# Reading side-chain swaps at an antibody interface

The target is a tetrapyrrole biosynthesis glutamyl-tRNA reductase dimerisation domain-containing protein from the Parcubacteria group: MTQNSDLLKKNILVELGLQDLAHERQLELLNKMSDLIQKRVLLRVIKSLSVAEKEEFDKLLGKENPQEIYRYLIAKVPNIEEITDEEVINFKEEIIEHVKSLNF

The starting binder is an antibody Fv: VH: EVQLVESGAEVKKPGSSVKVSCKASGDTSRRYIISWVRQAPGQGLEWMGGIDLIFGVINYAQKFQGRVTITADESTSTAYMELSSLRSEDTAVYYCARFDLLFFFSPTFFIDEHVWGQGTTVTVSS VL: QSALTQPASVSGSLGQSVTISCTGSSSDFGSNVYISWYQQHPGKAPNLMIYDTNRQSGVSNRFSGSKSGNTASLTISGLQAEDEADYYCSSFSLFLPEVFGGGTKLTVL

Here is the predicted structure of the unmutated complex.
Amino acid sequence: MTQNSDLLKKNILVELGLQDLAHERQLELLNKMSDLIQKRVLLRVIKSLSVAEKEEFDKLLGKENPQEIYRYLIAKVPNIEEITDEEVINFKEEIIEHVKSLNF
Amino acid sequence: EVQLVESGAEVKKPGSSVKVSCKASGDTSRRYIISWVRQAPGQGLEWMGGIDLIFGVINYAQKFQGRVTITADESTSTAYMELSSLRSEDTAVYYCARFDLLFFFSPTFFIDEHVWGQGTTVTVSS
Amino acid sequence: QSALTQPASVSGSLGQSVTISCTGSSSDFGSNVYISWYQQHPGKAPNLMIYDTNRQSGVSNRFSGSKSGNTASLTISGLQAEDEADYYCSSFSLFLPEVFGGGTKLTVL
């Protein structure tokens, strides 16, 4: 628990040895990592919704109002913050381990 | 509701350093950004740097690169900004600002709360 | 980083509407970059009014934000005396330095 929380705080670029890449490349990587984590979170969140709830959520996505989307998800998926933290931690652990394996 | 309380006003001599603290109360979020912004008398807002508590990435404004250090201590919910080699033109009000992110949507982060500290007046004079 | 350009001042009469412009480079208005608007009364910290085009909680619907090309606009309708303040635009991104405009002083006549 505490060790996983510490992983959330570490500078991921330093952990991957990528801190010396050009700023533009660092930004591209951070955005890609954020996108992948978001997709993993969304998959878990949607999986927990009923058929009716999925239909309501789909309508909300059409409005593109982030605050309405979040309000809906918090009401239907009360552990969404925990799911998000878990996916951030899991993704970081996976990519760090992957990079370490490539060093041999 | 999150509130930010900054450390008290300081009077400093040129060439010295100042370290301003920014303590959050009522905080349960683990995903936020702290920004440091200053405002010299009669002037506009000037971003100095910031830290995200998601990936741990720190950015500094080019103007302050090498003189500013931003850190955070999550165990005490306190962020710090240290500015070294002070000059008279560094006389300003120093604000911390916090963006609490609602949900992790890339490339967009949704804002839950956005709060500013009360400001710390730093006066640099001989 | 690039600078955002705002008029130094704008004025309007009570009950009227005023628009404050904020113009930047294509990178200031690019993907994953959001234009925000802050209001600052004398002696107070700034307050976020608009994030991208979304009005923040507790902000009057008299305030609206729009964006077209490399220009963002803050429109305040039905001007009231308390709207007299300094207004700043900024370009915000999680992974980029934040850039502030020079600020616009709104005078309510």

The site is largely helical. It offers nonpolar side chains such as Ile12, Leu30, Ile37 and Ile80, the polar Gln38, the aromatic Tyr70 and the acidic Glu81 and Asp85. Binder residues carry H: or L: for the heavy or light chain, and target residues have no prefix. Numbering runs sequentially along each chain.

Every structure and binding outcome here comes from prediction, not measurement. Each trial alters the template, meaning the best design so far, and its swaps are kept only if they improve on it.

## 1. H:p.Phe55Leu/H:p.Phe109Gln

H:Phe55, in CDR-H2, nestles among Ile12, Leu30, Ser34 and Ile37, and its backbone hydrogen-bonds to that of Ile12. H:Phe109, in CDR-H3, has no lasting contact with the target.

The predicted outcome is a large loss of binding. No reliable bound structure emerges. Leucine may be too small to replace the ring at H:55, though either swap could be responsible.

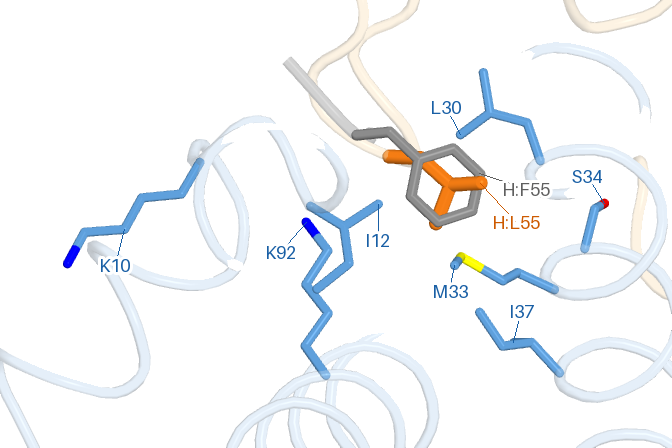
H:p.Phe55Leu is shown near Ile12, Leu30 and Ile37, with the old side chain gray, the new one orange and target residues blue. Throughout, dashed lines are the polar contacts of just the one model drawn; the discussion ignores those that don't recur across predictions.

## 2. H:p.Phe103Thr/H:p.Phe104Ile

In CDR-H3, H:Phe103 rests against Val41 and Ile80, and H:Phe104 against Ile37 and Thr84.

This variant's predicted affinity decreases. Its placement on the target is uncertain, but smaller, beta-branched side chains plausibly cover this nonpolar surface less well than rings do.

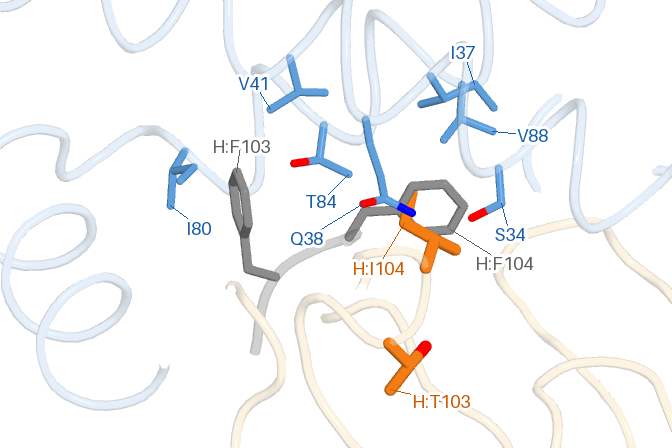
H:p.Phe103Thr/H:p.Phe104Ile appears with Ile37, Val41, Ile80 and Thr84.

## 3. H:p.Arg31Lys/H:p.Phe55Tyr

H:Arg31, in CDR-H1, forms salt bridges with Glu81 and Asp85 and leans on Thr84. H:Phe55 occupies the patch around Ile12 and Ile37.

For this binder, the pair is predicted to hinder binding severely. Both swaps are conservative, yet the model yields no trustworthy complex. Lysine keeps the positive charge, so suspicion falls on tyrosine's hydroxyl in nonpolar surroundings, without proof.

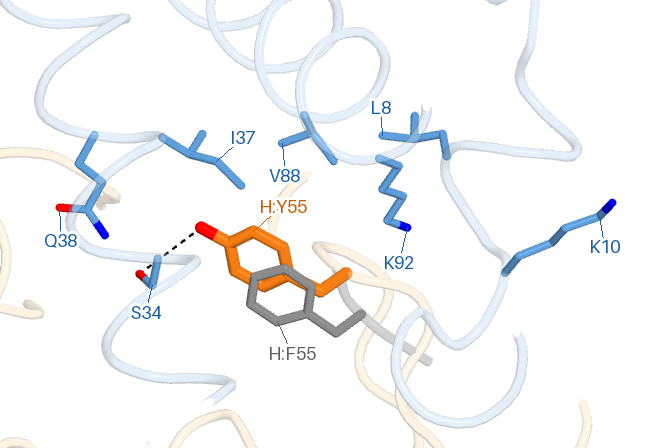
H:p.Phe55Tyr appears with Ser34, Ile37 and Lys92.

## 4. H:p.Phe55Val/L:p.Asn32Leu

The H:Phe55 ring beside Ile12 is replaced along with L:Asn32, a CDR-L1 residue that grazes Asn31.

Carrying these swaps, the binder forms a modelled interaction far weaker than the template's. The new contacts cannot be read reliably. Leucine, tyrosine and valine at H:55 all accompany large losses, suggesting that this patch needs both the shape and the nonpolarity of phenylalanine.

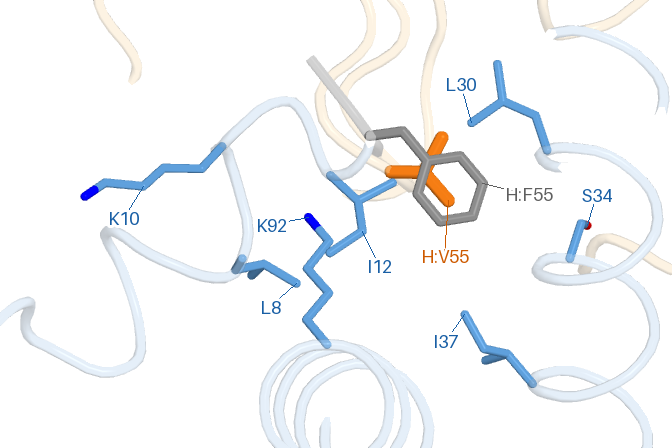
H:p.Phe55Val appears with Ile12, Leu30 and Ile37.

## 5. H:p.Leu102Phe/L:p.Leu96Ser

H:Leu102, in CDR-H3, touches Tyr70, while L:Leu96, in CDR-L3, touches Leu27.

The computed outcome is a gain in binding, and this variant becomes the template. H:Phe102 reaches Ile80 and Glu81 as well as Tyr70, and L:Ser96 still meets Leu27. Tyr70 also gains contact with H:Phe110 and a hydrogen bond with H:Asp112. The ring probably spans a space that leucine leaves open, although serine may contribute to the gain.

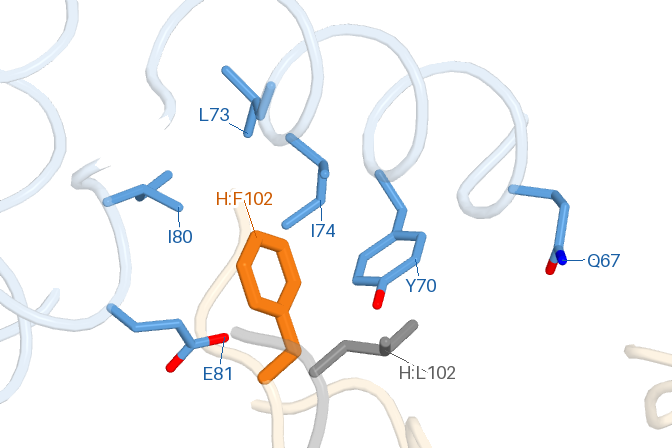
H:p.Leu102Phe appears with Tyr70, Ile80 and Glu81.

## 6. H:p.Arg31Gln/H:p.Ser106Arg

H:Arg31 pairs with Glu81 and Asp85, and H:Ser106, in CDR-H3, only brushes Gln38.

The variant's predicted affinity is maintained, so the template stays. H:Gln31 keeps the Thr84 contact and hydrogen-bonds to Asp85, while H:Arg106 finds no steady partner. H:Phe103 picks up Ser34, and H:Phe104 loses a backbone hydrogen bond to Gln38. A neutral hydrogen-bond donor can apparently stand in for the charge at H:31.

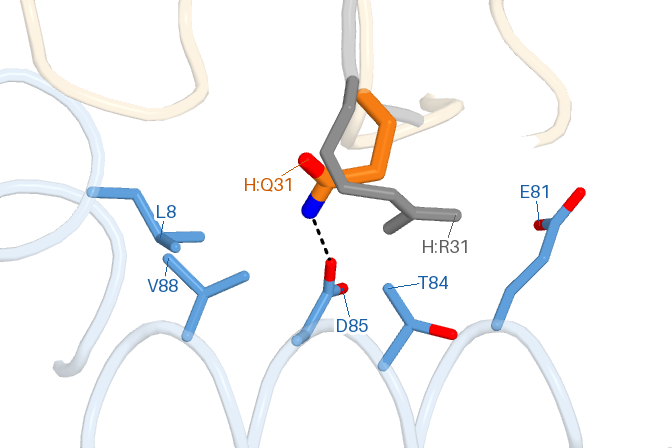
H:p.Arg31Gln appears with Glu81, Thr84 and Asp85.

## 7. H:p.Ile54Tyr/H:p.Phe104Gln

H:Ile54, in CDR-H2, makes a backbone hydrogen bond to Lys92. In the current template, H:Phe104 makes one to Gln38 and lies against Pro66.

Together, the swaps are expected to hinder binding greatly. There is no dependable complex to inspect. Tyrosine may crowd its loop, or glutamine may be too polar for the surface that the ring covers.

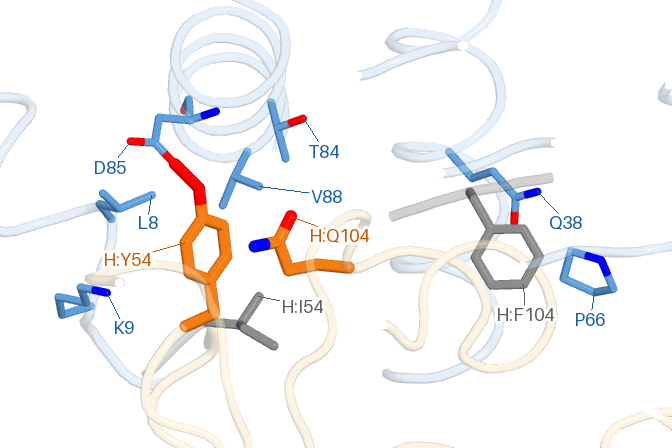
H:p.Ile54Tyr/H:p.Phe104Gln appears with Leu8, Gln38, Pro66 and Val88.

## 8. H:p.Phe105Gly/L:p.Asn54Tyr

H:Phe105, in CDR-H3, now sits against Leu42 and Leu61. L:Asn54, in CDR-L2, has no regular partner on the target.

With these swaps, the predicted interaction is stronger than the template's, and both are carried forward. H:Gly105 takes over from H:Phe104 in making a backbone hydrogen bond to Gln38. L:Tyr54 meets Pro66, and L:Arg55 gains a backbone hydrogen bond to Gln67. Glycine may let the loop settle while tyrosine extends the interface, but their shares cannot be separated.

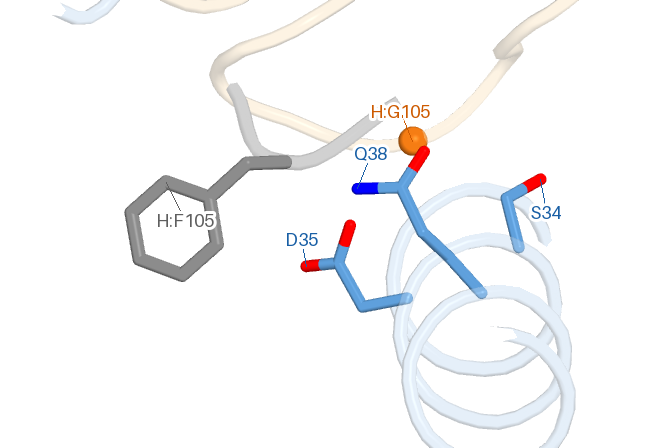
H:p.Phe105Gly appears with Ser34, Asp35 and Gln38, the old binder superimposed on the new pose.

## 9. L:p.Asn32Thr/L:p.Ser96His

L:Asn32 contacts Asn31, and L:Ser96 skims His23 and Leu27.

The predicted outcome is no real change in binding, and neither swap is kept. L:Thr32 holds on to Asn31, whereas L:His96 makes no lasting contact. H:Asn59 gains a hydrogen bond to His23 and H:Phe103 a backbone one to Gln38, while H:Phe55 leaves Lys92. These shifts may simply balance.

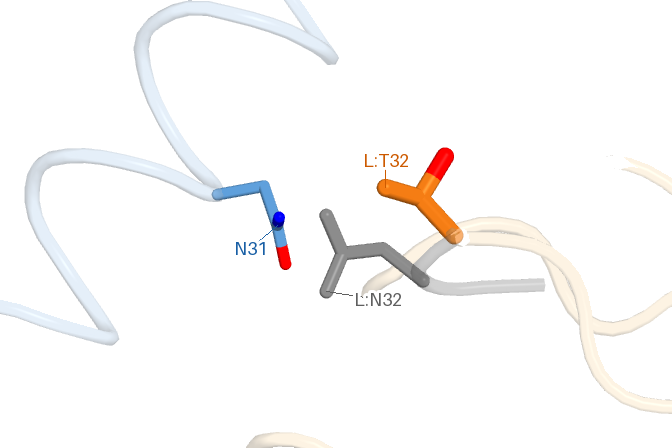
L:p.Asn32Thr appears with Asn31, the old binder superimposed on the new pose.

## 10. H:p.Phe102Tyr/L:p.Ser96Lys

H:Phe102 fits against Tyr70, Leu73 and Ile80, while L:Ser96 is just within reach of His23 and Leu27.

The variant's computed affinity decreases. H:Tyr102 retains only Tyr70, which H:Phe110 no longer touches. L:Lys96 lies along Leu27, and an unfavorable closeness between the acidic H:Asp112 and Glu81 disappears. The added hydroxyl may suit Leu73 and Ile80 poorly enough to outweigh that relief.

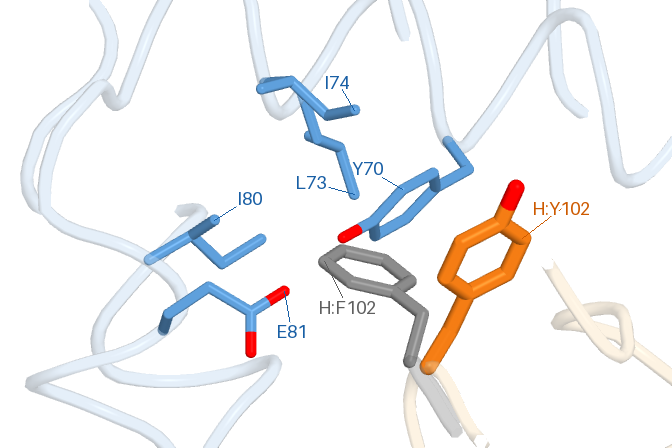
H:p.Phe102Tyr appears with Tyr70, Leu73 and Ile80.

## 11. H:p.Leu53Ser/H:p.His114Ala

H:Leu53, in CDR-H2, touches Lys9 and makes a backbone hydrogen bond to it. H:His114, in CDR-H3, does not consistently reach the target.

For this binder, the pair helps predicted binding and joins the template. H:Ser53 now rests against Leu8, and H:Ala114 remains without a partner. The contacts do not readily explain the gain.

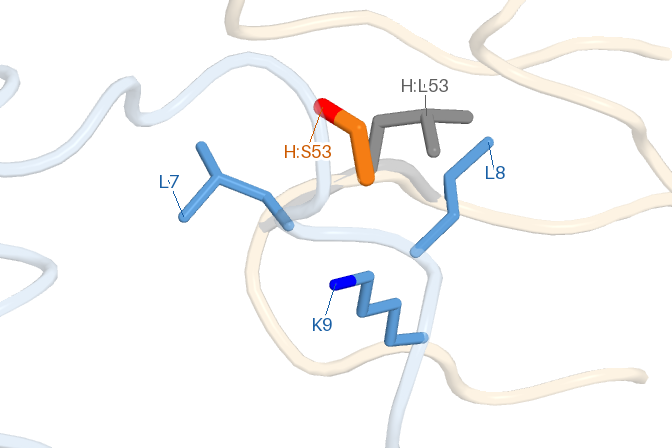
H:p.Leu53Ser appears with Leu7, Leu8 and Lys9.

## 12. H:p.Arg30Lys/H:p.Ser53Leu

H:Arg30, in CDR-H1, touches Asn4 and forms a salt bridge with Asp85. H:Ser53 sits against Leu8.

Carrying these swaps, the binder is predicted to interact more weakly than the template. H:Lys30 hardly reaches Asp85 and H:Leu53 only grazes Leu8, though L:Ser96 gains contact with Leu27. The lost salt bridge is a plausible cause, but so is the return of leucine, which undoes part of trial 11.

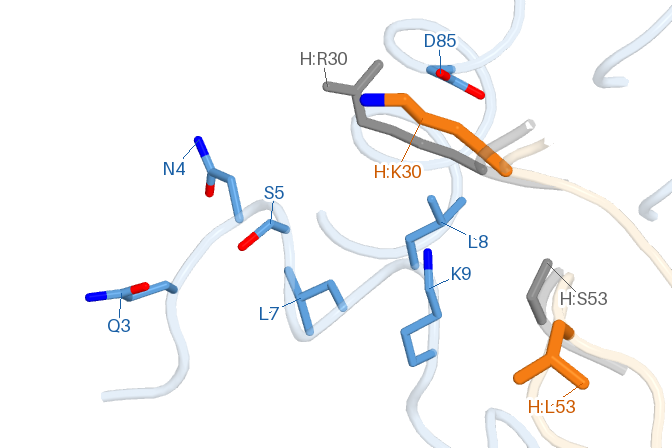
H:p.Arg30Lys/H:p.Ser53Leu appears with Asn4, Leu8 and Asp85.

## 13. H:p.Phe102Trp/L:p.Arg55Tyr

H:Phe102 spans Tyr70, Leu73 and Ile80, and L:Arg55, in CDR-L2, has its backbone hydrogen bond to Gln67.

The modelled outcome is a loss of binding. H:Trp102 keeps only Tyr70, and L:Tyr55 merely brushes Gln67. H:Phe103 gains Thr84, but H:Phe110 again loses Tyr70. The resemblance to trial 10 suggests that side chains larger than phenylalanine fit poorly at H:102.

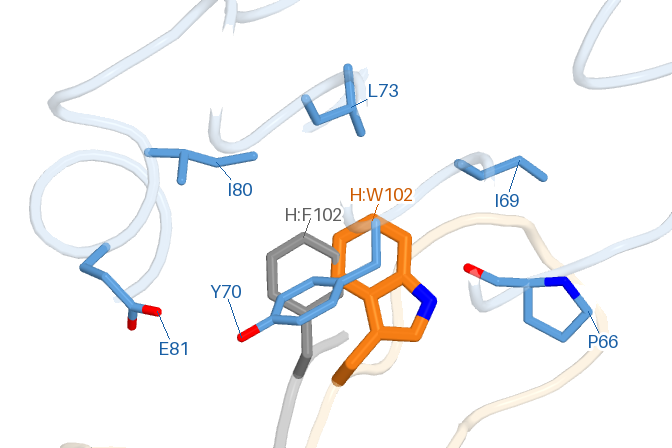
H:p.Phe102Trp appears with Tyr70, Leu73 and Ile80.

## 14. H:p.Phe55Thr/H:p.Gly105Tyr

H:Phe55 is now surrounded by Ile12, Leu30, Met33, Ile37 and Lys92, and the H:Gly105 backbone bonds to Gln38.

The variant's predicted affinity decreases sharply. Its binding geometry is unresolved. Threonine probably underfills the space at H:55, and tyrosine may disturb a loop shape that glycine permits.

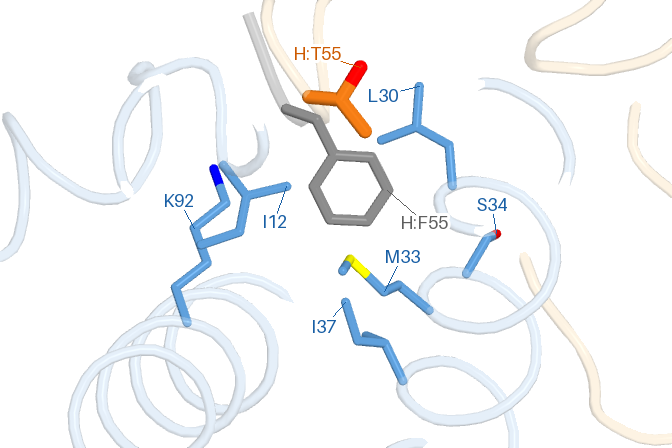
H:p.Phe55Thr appears with Ile12, Leu30, Met33 and Ile37.

## 15. H:p.Phe55Val/L:p.Tyr54Leu

This trial replaces two rings: H:Phe55, in the patch around Ile12, and L:Tyr54, which covers Pro66 and Gln67.

The pair is computed to hinder binding severely. No convincing complex forms. Valine at H:55 also accompanies a large loss in trial 4, alongside a different swap, which suggests that being hydrophobic is not enough at this position.

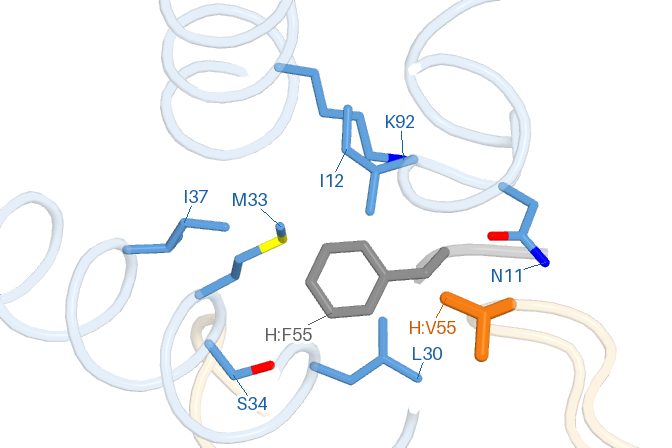
H:p.Phe55Val appears with Ile12, Met33, Ile37 and Lys92.

## 16. H:p.Ile51His/H:p.Ser53Asp

Both CDR-H2 residues face Leu8, H:Ile51 loosely and H:Ser53 more closely.

With these swaps, the modelled interaction roughly matches that of the template, which is retained. Neither new residue keeps a steady contact. H:Arg30 moves its salt bridge from Asp85 to Glu81 and hydrogen-bonds to Tyr70, while H:Arg31 loses Glu81. These Leu8 contacts may be dispensable, or the rearrangement may compensate.

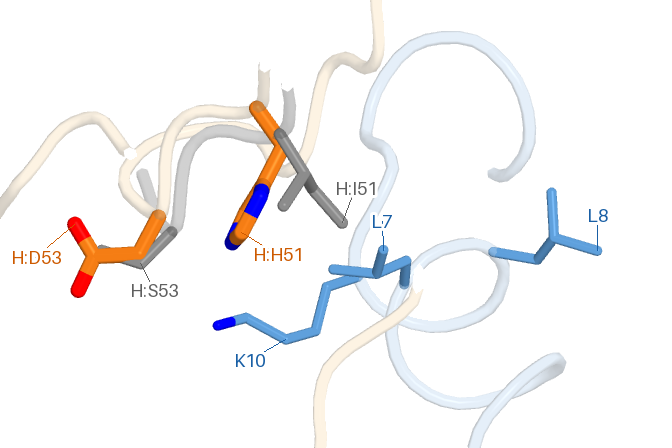
H:p.Ile51His/H:p.Ser53Asp appears with Leu7, Leu8 and Lys10.

## 17. H:p.Ile58Met/L:p.Phe95Val

H:Ile58, in CDR-H2, lightly touches Asn11. L:Phe95, in CDR-L3, lies across Leu30 and Asn31.

The expected outcome is a loss of binding. H:Met58 stays marginal, and L:Val95 meets Leu27 and Leu30. Contacts appear elsewhere with Leu13, Val41 and Thr84, but H:Phe55 loses Lys92, H:Phe102 loses Ile80 and H:Phe110 loses Tyr70. The smaller valine may shift the binder and unseat those rings.

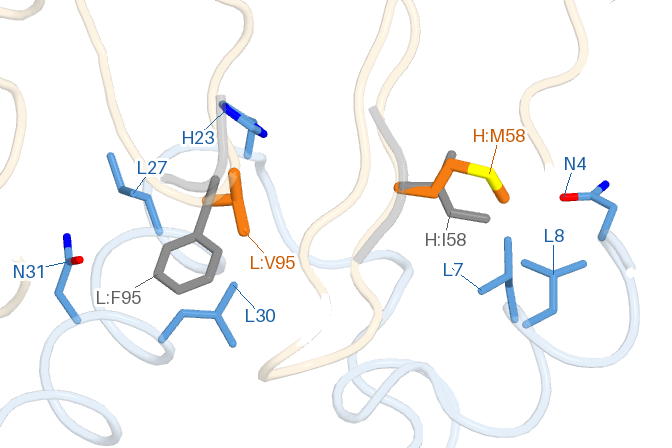
H:p.Ile58Met/L:p.Phe95Val appears with Leu27, Leu30 and Asn31.

## 18. L:p.Asn32Val/L:p.Tyr54Phe

L:Asn32 just reaches Asn31, and L:Tyr54 rests on Pro66 and Gln67.

The variant's predicted affinity decreases. L:Val32 sits more firmly against Asn31, L:Phe54 shifts to Asn65 and Pro66, and H:Val57 gains Leu13. The contacts offer no clear explanation, though both swaps remove polar groups beside target amides.

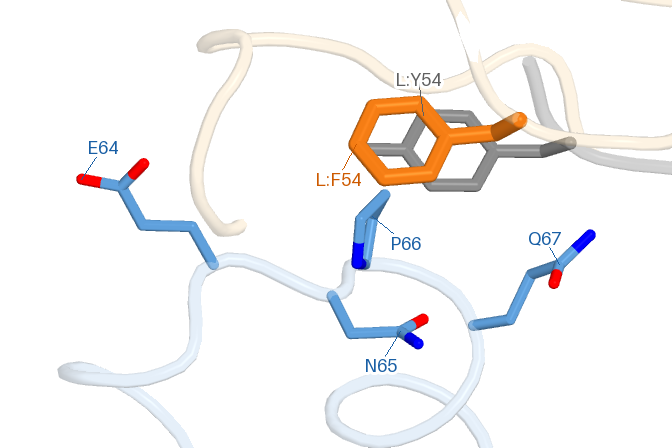
L:p.Tyr54Phe appears with Asn65, Pro66 and Gln67.

## What this target wants from a binder

The best design is the template from trial 11, which is predicted to bind far better than the starting binder. It carries H:p.Leu53Ser/H:p.Leu102Phe/H:p.Phe105Gly/H:p.His114Ala/L:p.Asn54Tyr/L:p.Leu96Ser.

Its sequence is: VH: EVQLVESGAEVKKPGSSVKVSCKASGDTSRRYIISWVRQAPGQGLEWMGGIDSIFGVINYAQKFQGRVTITADESTSTAYMELSSLRSEDTAVYYCARFDLFFFGSPTFFIDEAVWGQGTTVTVSS VL: QSALTQPASVSGSLGQSVTISCTGSSSDFGSNVYISWYQQHPGKAPNLMIYDTYRQSGVSNRFSGSKSGNTASLTISGLQAEDEADYYCSSFSLFSPEVFGGGTKLTVL

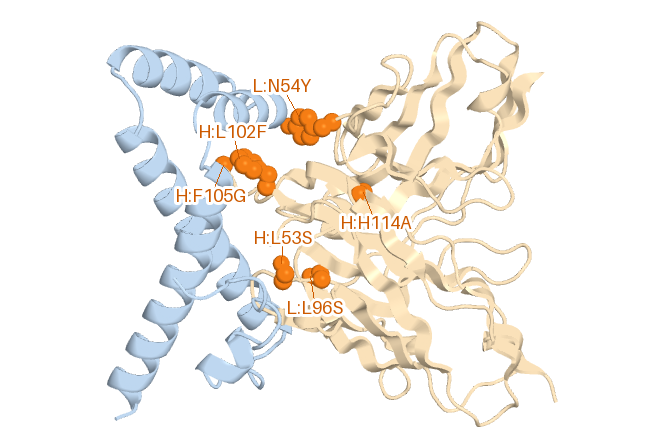
The whole final complex shows the target in pale blue, the binder in pale orange and the side chains that differ from the start as orange spheres.

Because every trial pairs two swaps, preferences at single positions are inferences. The predictions most consistently favor phenylalanine at H:55, against Ile12, Leu30, Met33 and Ile37. Every replacement tried, whether smaller or bearing a hydroxyl, accompanies a large predicted loss. They also favor phenylalanine at H:102, where it spans Tyr70, Leu73 and Ile80, while leucine, tyrosine and tryptophan reach only Tyr70.

Around these anchors, the favored design has glycine at H:105 for a backbone bond to Gln38, tyrosine at L:54 over Pro66 and Gln67, phenylalanine at L:95 on Leu30, and arginine at H:30 near the acidic residues. There is more freedom at H:31, where glutamine appears tolerated, and at H:53, where aspartate does.

The predictions argue against resizing the anchor rings, placing polar groups on the nonpolar patches they cover, and making swaps that draw H:Phe110 away from Tyr70. Extra contacts elsewhere do not appear to make up for a poorer fit at these positions.